# Antibody variants against Streptococcus sigma-70 region 2

Our target was sigma-70 region 2 from Streptococcus: MSANRDDYYKKEYERIVNRFIWNISIYGSMSDCYDACYQEAVDEIEKLYEKAYGSEDITSGLRNWALNTIKRYYLMNKKKVSEWVS

We started from this antibody Fv, with VH and VL each numbered sequentially: VH: QVQLQQSGPRLVRPSQTLSLTCAISGDSVSNTNVVWSWIRQSPSRGLEWLGRTHYRSGWHNDYAVSVKSRITVNPDTSRNQFTLQLNSVTPEDTALYYCARVPLRGKDSPENFDYWGQGTLVTVSS VL: QSALTQPASVSGSPGQSITISCTGTSSDGAFLLGLSWYQQHPDKAPKVLLYEVSKRASGVSSRFSGSKSGNTASLTISGLQAEDQADYHCSSVAGVNGFVFGGGTKLTVL

Backbone model:
């Protein structure tokens, strides 16, 4: 029962991260997408964390991993776009 | 049923431009829910993504860093096709070239190359 | 070097199960979340088998399954058949760099 819930949240955090990576890969050439896609992913992660109340020990690590991962990809893409324009 | 039919010359001399065409049936090159890509394959380097074109509020193109200075992908809505131009070719550009489709949908749709052209072997040689 | 590493070859006998690995770099484990597997027979275009690590494409036999652990994704073929002899490629989306492919694995059925 507890393992099934933890597996569910793990899959949901991974889904949000994967969708963000996919979205910036496809839509990232449109500059407005970077910020909108990033903020949407942050919002989904935070909502999922709030929904997971009562399992915080396990889901706190997943939340931190998810936030750090999307931030890394977001910053990586901004650097590449800046290099192309310059 | 989506089909991708490739055409173009199979022998190109060094320094010339490689030009290939991918004609689409069963879908539209301007379909906002798909991306159209070129991929090549060689024995020494395996599969290598080259670039893509995508329509959403205008045309958007992205190219692999390794070829971005030499590549252009052009959609043609009137003929329902897209082309690859690779300038200043060398023998290292000898490869089997494919066009392919990537569907863009939510988490429940494929995020992969689901339809491929038949392949065109292009030899770059004097 | 590719960000996805595959063994050059694997072999197995009919009826066996075999596994092909695809390993991402330690700096990009999230790279595997959208990983796909392609089967390519000689003189044919690749055909998608799995996407998002473990989801089977339409019409693909349940003998093909996928998983990941750490930085390694795995394609498992159960009940190996002669027609499974092919090249197998893993692929992932690489942000604004487009798509990345592993080096490919030749499966020989003995």
């Amino acid at each position: 029962m507890s393992a099934n819930r933890d597996d569910y949240y793990k899959k949901e955090y991974e889904r949000i991260v994967n969708r963000f990576i996919w979205n910036i890969s496809i839509y990232g050439s449109m500059s407005d997408c970077y910020d909108a896609c990033y903020q949407e992913a942050v919002d989904e992660i935070e909502k999922l964390y709030e929904k997971a109340y009562g399992s915080e020990d396990i889901t706190s690590g997943l939340r931190n991993w998810a936030l750090n991962t999307i931030k890394r990809y977001y910053l990586m893409n901004k650097k590449k776009v800046s290099e192309w324009v310059s | 049923q989506v089909q991708l039919q490739q055409s173009g010359p199979r022998l190109v001399r060094p320094s010339q431009t490689l030009s290939l065409t991918c004609a689409i049936s069963g879908d539209s090159v301007s379909n906002t829910n798909v991306v159209w890509s070129w991929i090549r394959q060689s024995p020494s380097r395996g599969l290598e993504w080259l670039g893509r074109t995508h329509y959403r509020s205008g045309w958007h193109n992205d190219y692999a860093v390794s070829v971005k200075s030499r590549i252009t992908v052009n959609p043609d809505t009137s003929r329902n096709q897209f082309t690859l131009q690779l300038n200043s070719v060398t023998p290292e550009d000898t490869a089997l070239y494919y066009c392919a489709r990537v569907p863009l949908r939510g988490k429940d749709s494929p995020e992969n190359f689901d339809y491929w052209g038949q392949g065109t072997l292009v030899t770059v040689s004097s | 070097q590719s960000a996805l590493t595959q063994p050059a070859s694997v072999s197995g006998s009919p009826g066996q199960s075999i596994t092909i690995s695809c390993t991402g770099t330690s700096s990009d484990g999230a790279f595997l979340l959208g990983l796909s597997w392609y089967q390519q027979h000689p003189d044919k275009a690749p055909k998608v088998l799995l996407y998002e690590v473990s989801k089977r494409a339409s019409g693909v036999s349940s003998r093909f399954s996928g998983s990941k652990s750490g930085n390694t994704a795995s394609l498992t073929i159960s009940g190996l058949q002669a027609e499974d002899q092919a090249d197998y490629h893993c692929s992932s989306v690489a942000g604004v760099n487009g798509f990345v492919f592993g080096g490919g694995t030749k499966l020989t059925v003995l």

All structures and binding outcomes here were predicted by a model, and none was measured in an experiment.

## 1. VL L33D

In the prediction, VL L33D appeared highly detrimental to binding. In the starting design, this CDR-L1 leucine lay against E14, V17, N18 and W65 of the target. With aspartate, the model found no reliable way to place the binder, so we had no new contacts to inspect. A short, charged side chain probably suited this partly hydrophobic patch poorly, and we kept leucine.

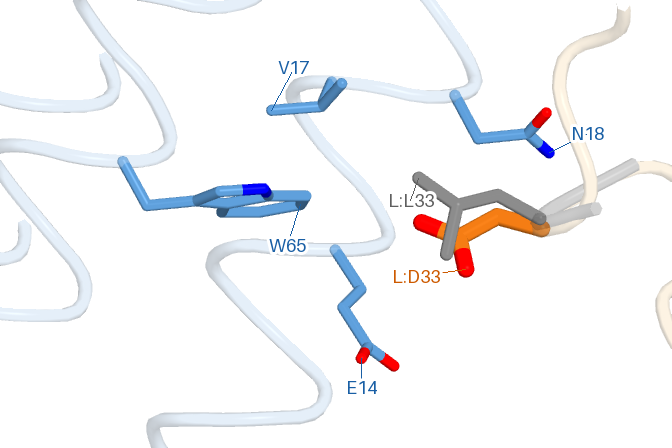
VL L33D laid onto the earlier design's pose, with the old side chain gray, the new one orange, and target E14, V17, N18 and W65 blue. Here and below, any dashes link polar atoms that lie close in one sampled model; the discussion ignores those that don't recur across predictions.

## 2. VH R105Y

After VH R105Y, the predicted affinity for the target was higher. The arginine, in CDR-H3, had made no lasting contact. Tyrosine rested against target N18, R19 and W22, and its backbone hydrogen-bonded to N23. Elsewhere, VH D62 gained contacts with target G28 and S29. The ring plausibly gave this stretch of helix a broad surface to pack against, and we carried the change forward.

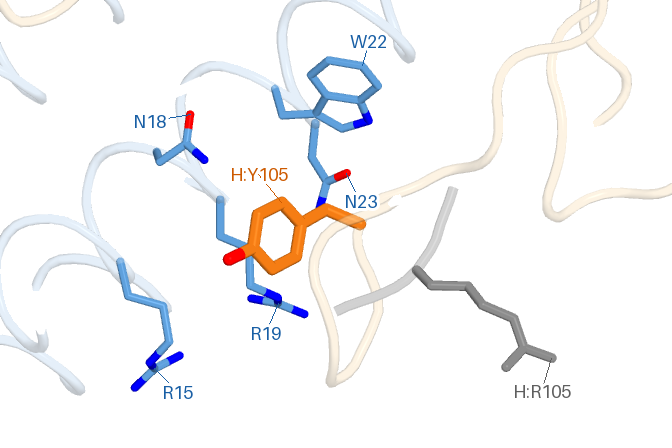
VH R105Y, with the old binder laid onto the new pose, beside target R15, N18, R19, W22 and N23.

## 3. VL L33V

The modelled complex bearing VL L33V was likely much looser than with the best design so far. Valine touched target N18 and I21 but gave up E14, V17 and W65, and the salt bridge from VL D28 to target R72 also disappeared. Being hydrophobic was apparently not enough without leucine's reach or shape, so leucine stayed.

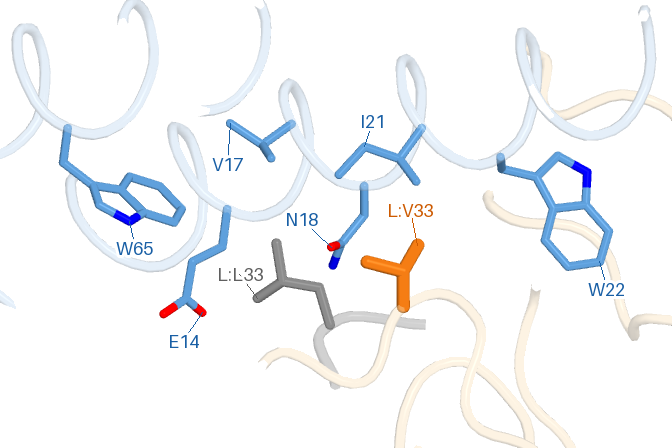
VL L33V with target E14, V17, N18, I21, W22 and W65.

## 4. VL F99W

VL F99W appeared detrimental to predicted binding. Phenylalanine in CDR-L3 had leaned on target W22, whereas tryptophan met I26 instead, and VH V102 lost its own contact with that isoleucine. The larger ring may have crowded a spot shared by the two chains. We retained phenylalanine.

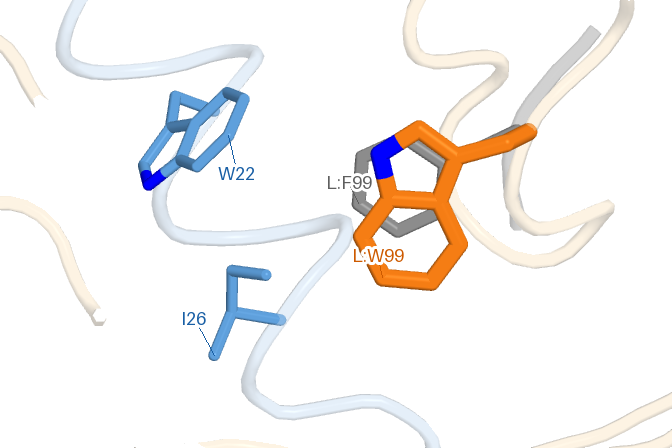
VL F99W with target W22 and I26.

## 5. VH Y105E

After VH Y105E, the computed affinity was lower. Tyrosine's contacts with target N18, R19, W22 and N23 vanished, and glutamate found no consistent partner. We had now seen both a positive and a negative side chain fail to engage here, suggesting that ring packing mattered more than charge. Tyrosine remained.

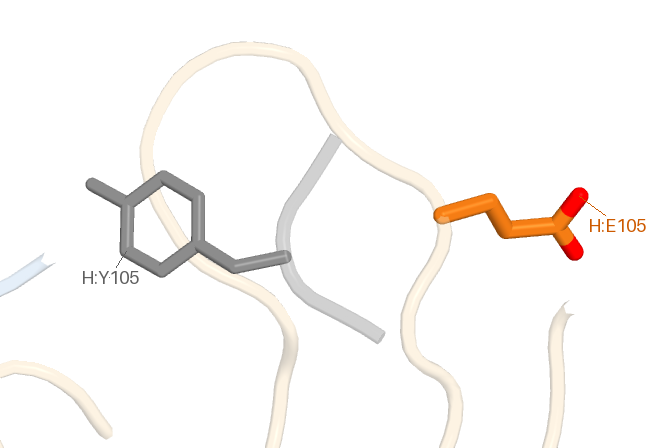
VH Y105E, with the old binder laid onto the new pose and no target residue near enough to draw.

## 6. VL L33P

With VL L33P, the predicted complex was likely looser than with the best design so far. Proline touched only target I21, in place of E14, V17, N18 and W65. That again suggested a need for leucine's reach, and we kept it. The contacts did not explain why proline cost less than valine.

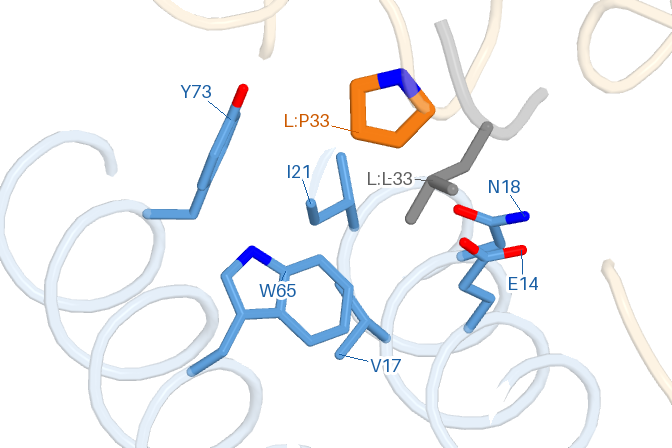
VL L33P with target E14, V17, N18, I21, W65 and Y73.

## 7. VH R56F

VH R56F appeared inconsequential for binding in the model. This CDR-H2 arginine had hydrogen-bonded to target Y27 and lain against Y27 and M30. Phenylalanine kept M30 and reached C33, but left Y27. New hydrophobic contact perhaps offset the lost hydrogen bond, and we stayed with arginine.

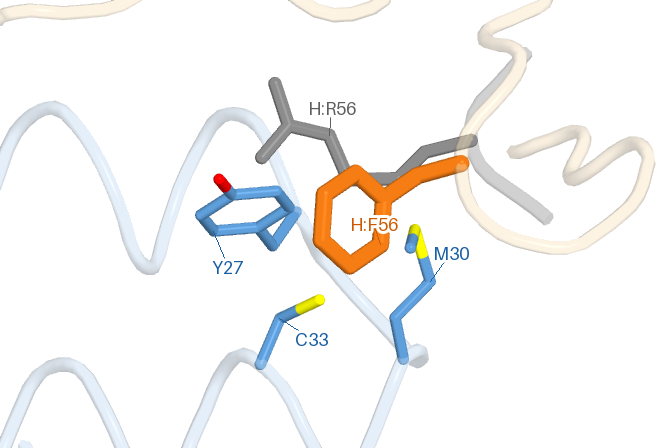
VH R56F with target Y27, M30 and C33.

## 8. VH L104I and VH N112P

After VH L104I and VH N112P together, the predicted affinity was higher. Both sat in CDR-H3. Leucine had pressed on target I26, while isoleucine only grazed W22, N23, I26 and Y27. Proline lay against target W22, just as asparagine had.

So where did the gain come from? The contacts offered no clear answer. Proline may have steadied the loop, but no variant separated the two changes, so neither could take the credit. We carried both forward.

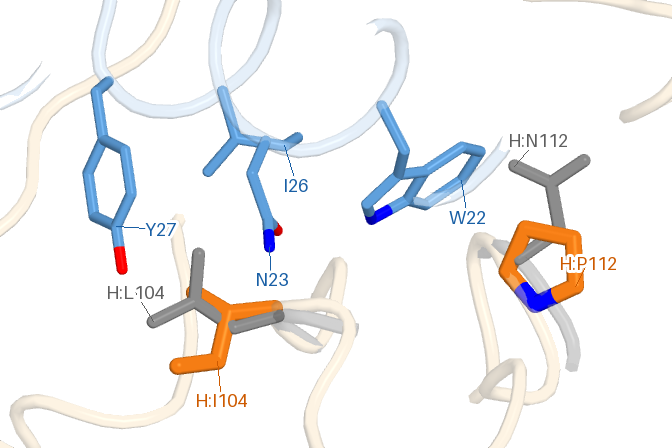
VH L104I and VH N112P with target W22, N23, I26 and Y27.

## 9. VL G95R

The modelled complex bearing VL G95R was likely about as tight as with the best design so far. The backbone of this CDR-L3 residue traded a hydrogen bond to target S25 for one to N77, and the new side chain lay against M76. It seemed an even exchange, and glycine stayed.

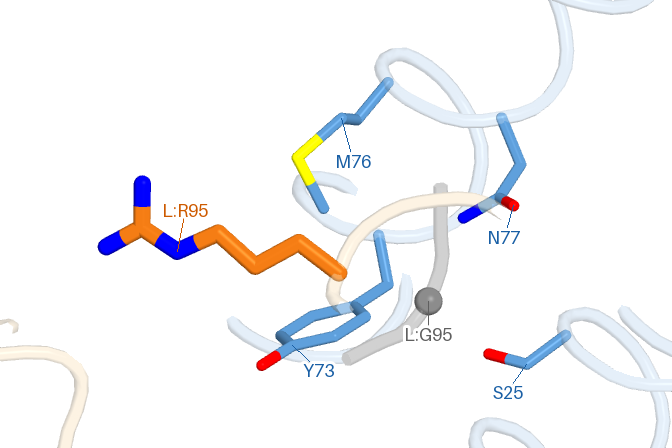
VL G95R with target S25, Y73, M76 and N77.

## 10. VL G34V

VL G34V appeared highly beneficial to predicted binding. Glycine in CDR-L1 had offered only a backbone hydrogen bond to target N18. Valine nestled against N18, I21 and W22, presumably filling space that glycine had left empty.

Contacts shifted farther away too: VH Y63 gained a backbone hydrogen bond to target W84, and VL D28 gained contact with target M76 while losing its hydrogen bond to Y73. This variant became the best design so far.

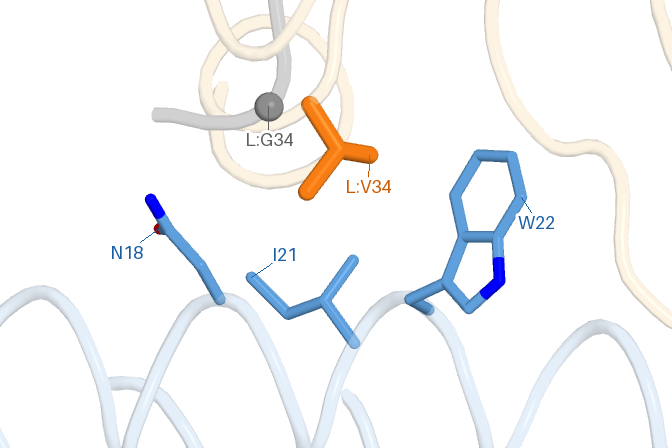
VL G34V with target N18, I21 and W22.

## 11. VL F31T

After VL F31T, the computed affinity was about the same. This CDR-L1 phenylalanine had only brushed target Y73, and threonine made fuller contact with it. However, nearby VL D28 lost its hold on target R72 and M76. Those effects may have cancelled, and we kept phenylalanine.

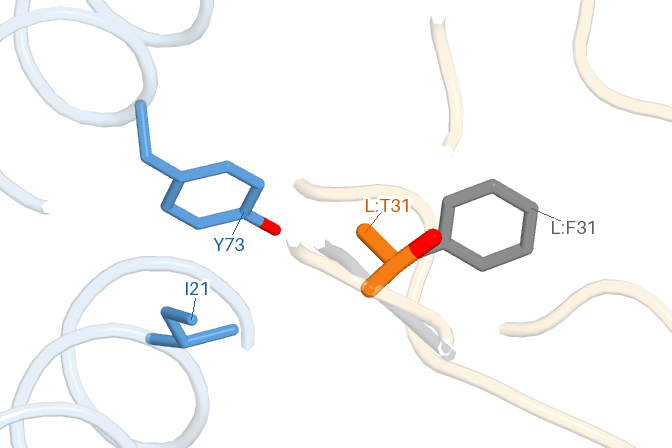
VL F31T with target I21 and Y73.

## 12. VL V34Y

With VL V34Y, the predicted complex was likely far looser than with the best design so far. Tyrosine retained target W22 but lost N18 and I21, and the bond from VH Y63 to target W84 went too. Taken with glycine, this suggested a space that welcomed a small hydrophobic group but could not accommodate a ring. Valine remained.

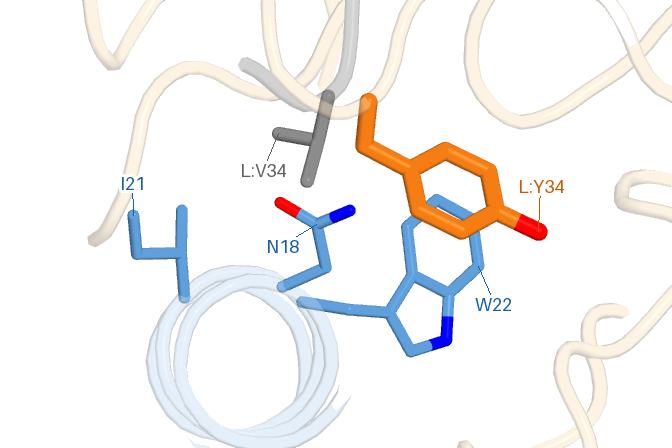
VL V34Y with target N18, I21 and W22.

## 13. VH H54V

VH H54V appeared detrimental to binding in the model. Histidine in CDR-H2 had rested on target Y27, whereas valine made no persistent contact. Its neighbours let go as well: VH R52 lost target S25 and I26, and VH R56 lost target M30. The histidine ring may have helped seat the whole loop, and we retained it.

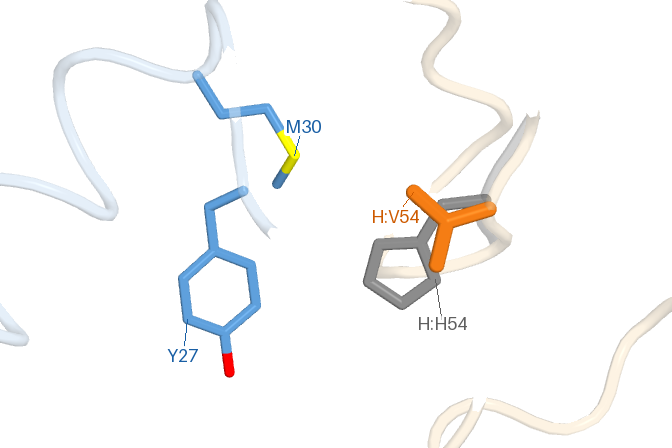
VH H54V with target Y27 and M30.

## 14. VL V96D

After VL V96D, the predicted affinity was lower. In the best design so far, this CDR-L3 valine sat among target G28, S29, V81 and W84. Aspartate touched only K80, and the framework residues VH Y63 and VH K68 lost their hydrogen bonds to target W84. Placing an acid near a lysine apparently did not repay the lost hydrophobic packing, so valine stayed.

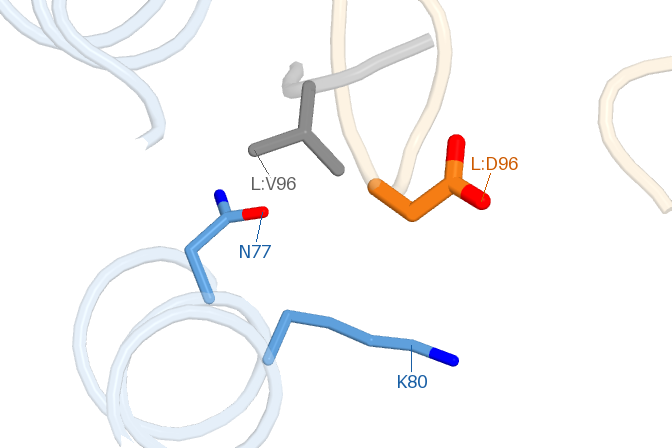
VL V96D, with the old binder laid onto the new pose, beside target N77 and K80.

## 15. VL D28G and VL F99R

The modelled complex bearing VL D28G and VL F99R was likely much looser than with the best design so far. In CDR-L1, glycine gave up aspartate's salt bridge to target R72 and its contact with M76. In CDR-L3, arginine still met target W22 but lost I26, which phenylalanine had by now also reached. Removing a charge pair or bringing charge to a hydrophobic patch could each have hurt, and we could not divide the blame. Neither change was kept.

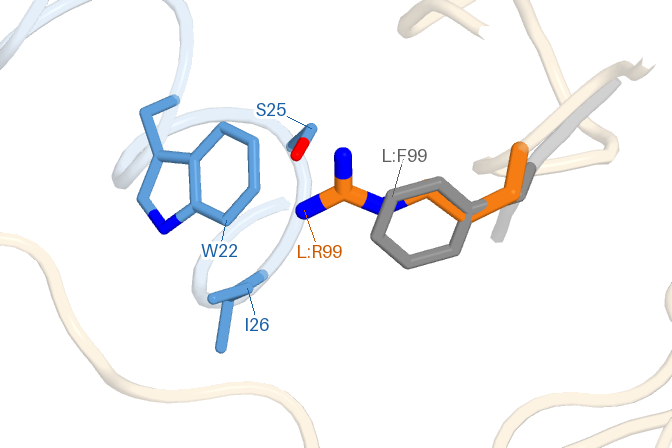
VL F99R with target W22, S25 and I26.

## 16. VH V102Y and VL F31P

Together, VH V102Y and VL F31P appeared detrimental to predicted binding. In CDR-H3, tyrosine added target I26 to valine's contact with W22. In CDR-L1, proline settled against target Y73, which phenylalanine had only skimmed. Yet the VH framework lost hydrogen bonds to target S29 and W84. The local gains may have come at the expense of the wider fit, though we could not say which change was responsible. Neither went forward.

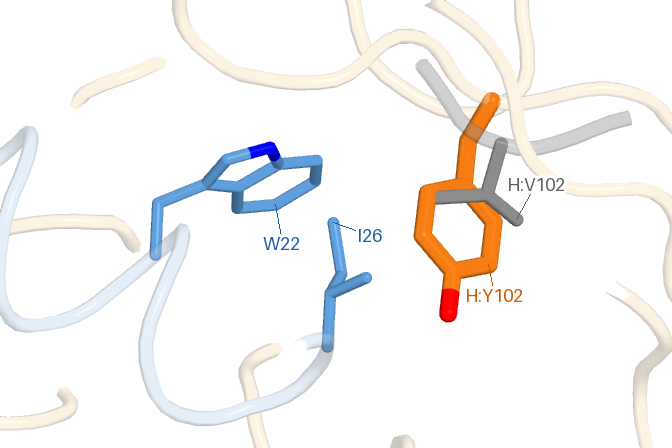
VH V102Y with target W22 and I26.

## 17. VL V96N

After VL V96N, the computed affinity was lower. Like aspartate, asparagine touched only target K80 in place of G28, S29, V81 and W84, and framework contacts with target W84 were again lost. Because a neutral side chain also fell short, the likelier problem was the loss of valine's hydrophobic fit rather than charge alone. We kept valine.

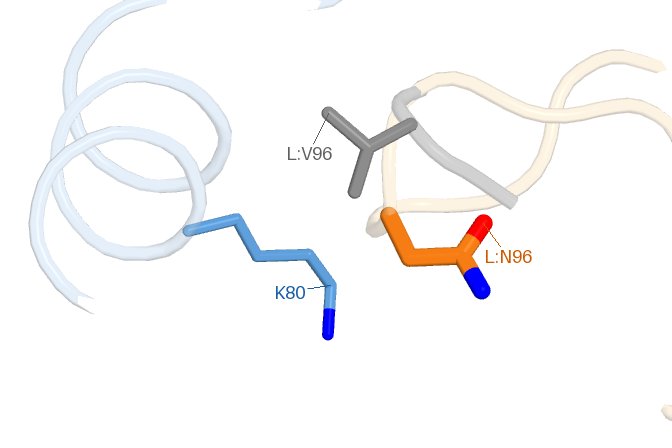
VL V96N, with the old binder laid onto the new pose, beside target K80.

## What the predictions favored

The best design overall was variant 10, carrying VH L104I, VH R105Y, VH N112P and VL G34V. It was predicted to bind far better than the start, with a confidently modelled interface.

Its sequence was: VH: QVQLQQSGPRLVRPSQTLSLTCAISGDSVSNTNVVWSWIRQSPSRGLEWLGRTHYRSGWHNDYAVSVKSRITVNPDTSRNQFTLQLNSVTPEDTALYYCARVPIYGKDSPEPFDYWGQGTLVTVSS VL: QSALTQPASVSGSPGQSITISCTGTSSDGAFLLVLSWYQQHPDKAPKVLLYEVSKRASGVSSRFSGSKSGNTASLTISGLQAEDQADYHCSSVAGVNGFVFGGGTKLTVL

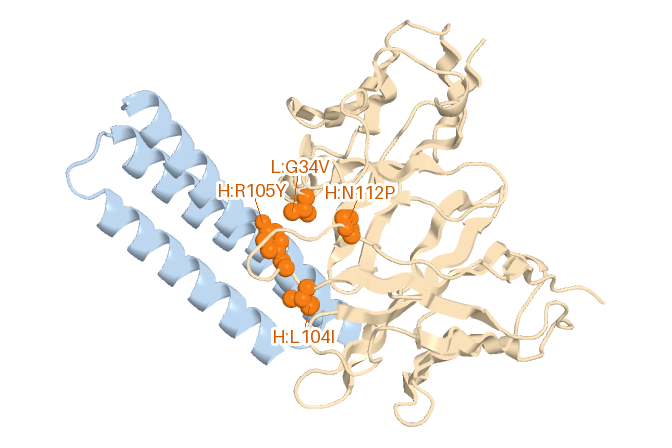
The whole final complex, with the target pale blue, the binder pale orange, and side chains that differ from the start as orange spheres.

So what did this target want? Above all, the predictions favored well-fitted packing along its helical face at N18, I21, W22 and I26. That meant an aromatic ring at VH 105, a compact valine at VL 34, leucine at VL 33 and phenylalanine at VL 99. Isoleucine at VH 104 and proline at VH 112 were favored as a pair.

Around that core, the predictions favored histidine at VH 54 against target Y27, and hydrophobic valine at VL 96 against target V81 and W84. The best design also held a salt bridge from VL D28 to target R72, and VH framework hydrogen bonds to target S29 and W84, although none of these was tested alone. VH 56, VL 31 and VL 95 each tolerated a very different side chain without a predicted gain.

The predictions argued against shorter side chains at VL 33, larger rings at VL 99, a bulky aromatic at VL 34, charge at VH 105, and polar residues at VL 96. In the core, size and shape seemed to matter as much as hydrophobicity.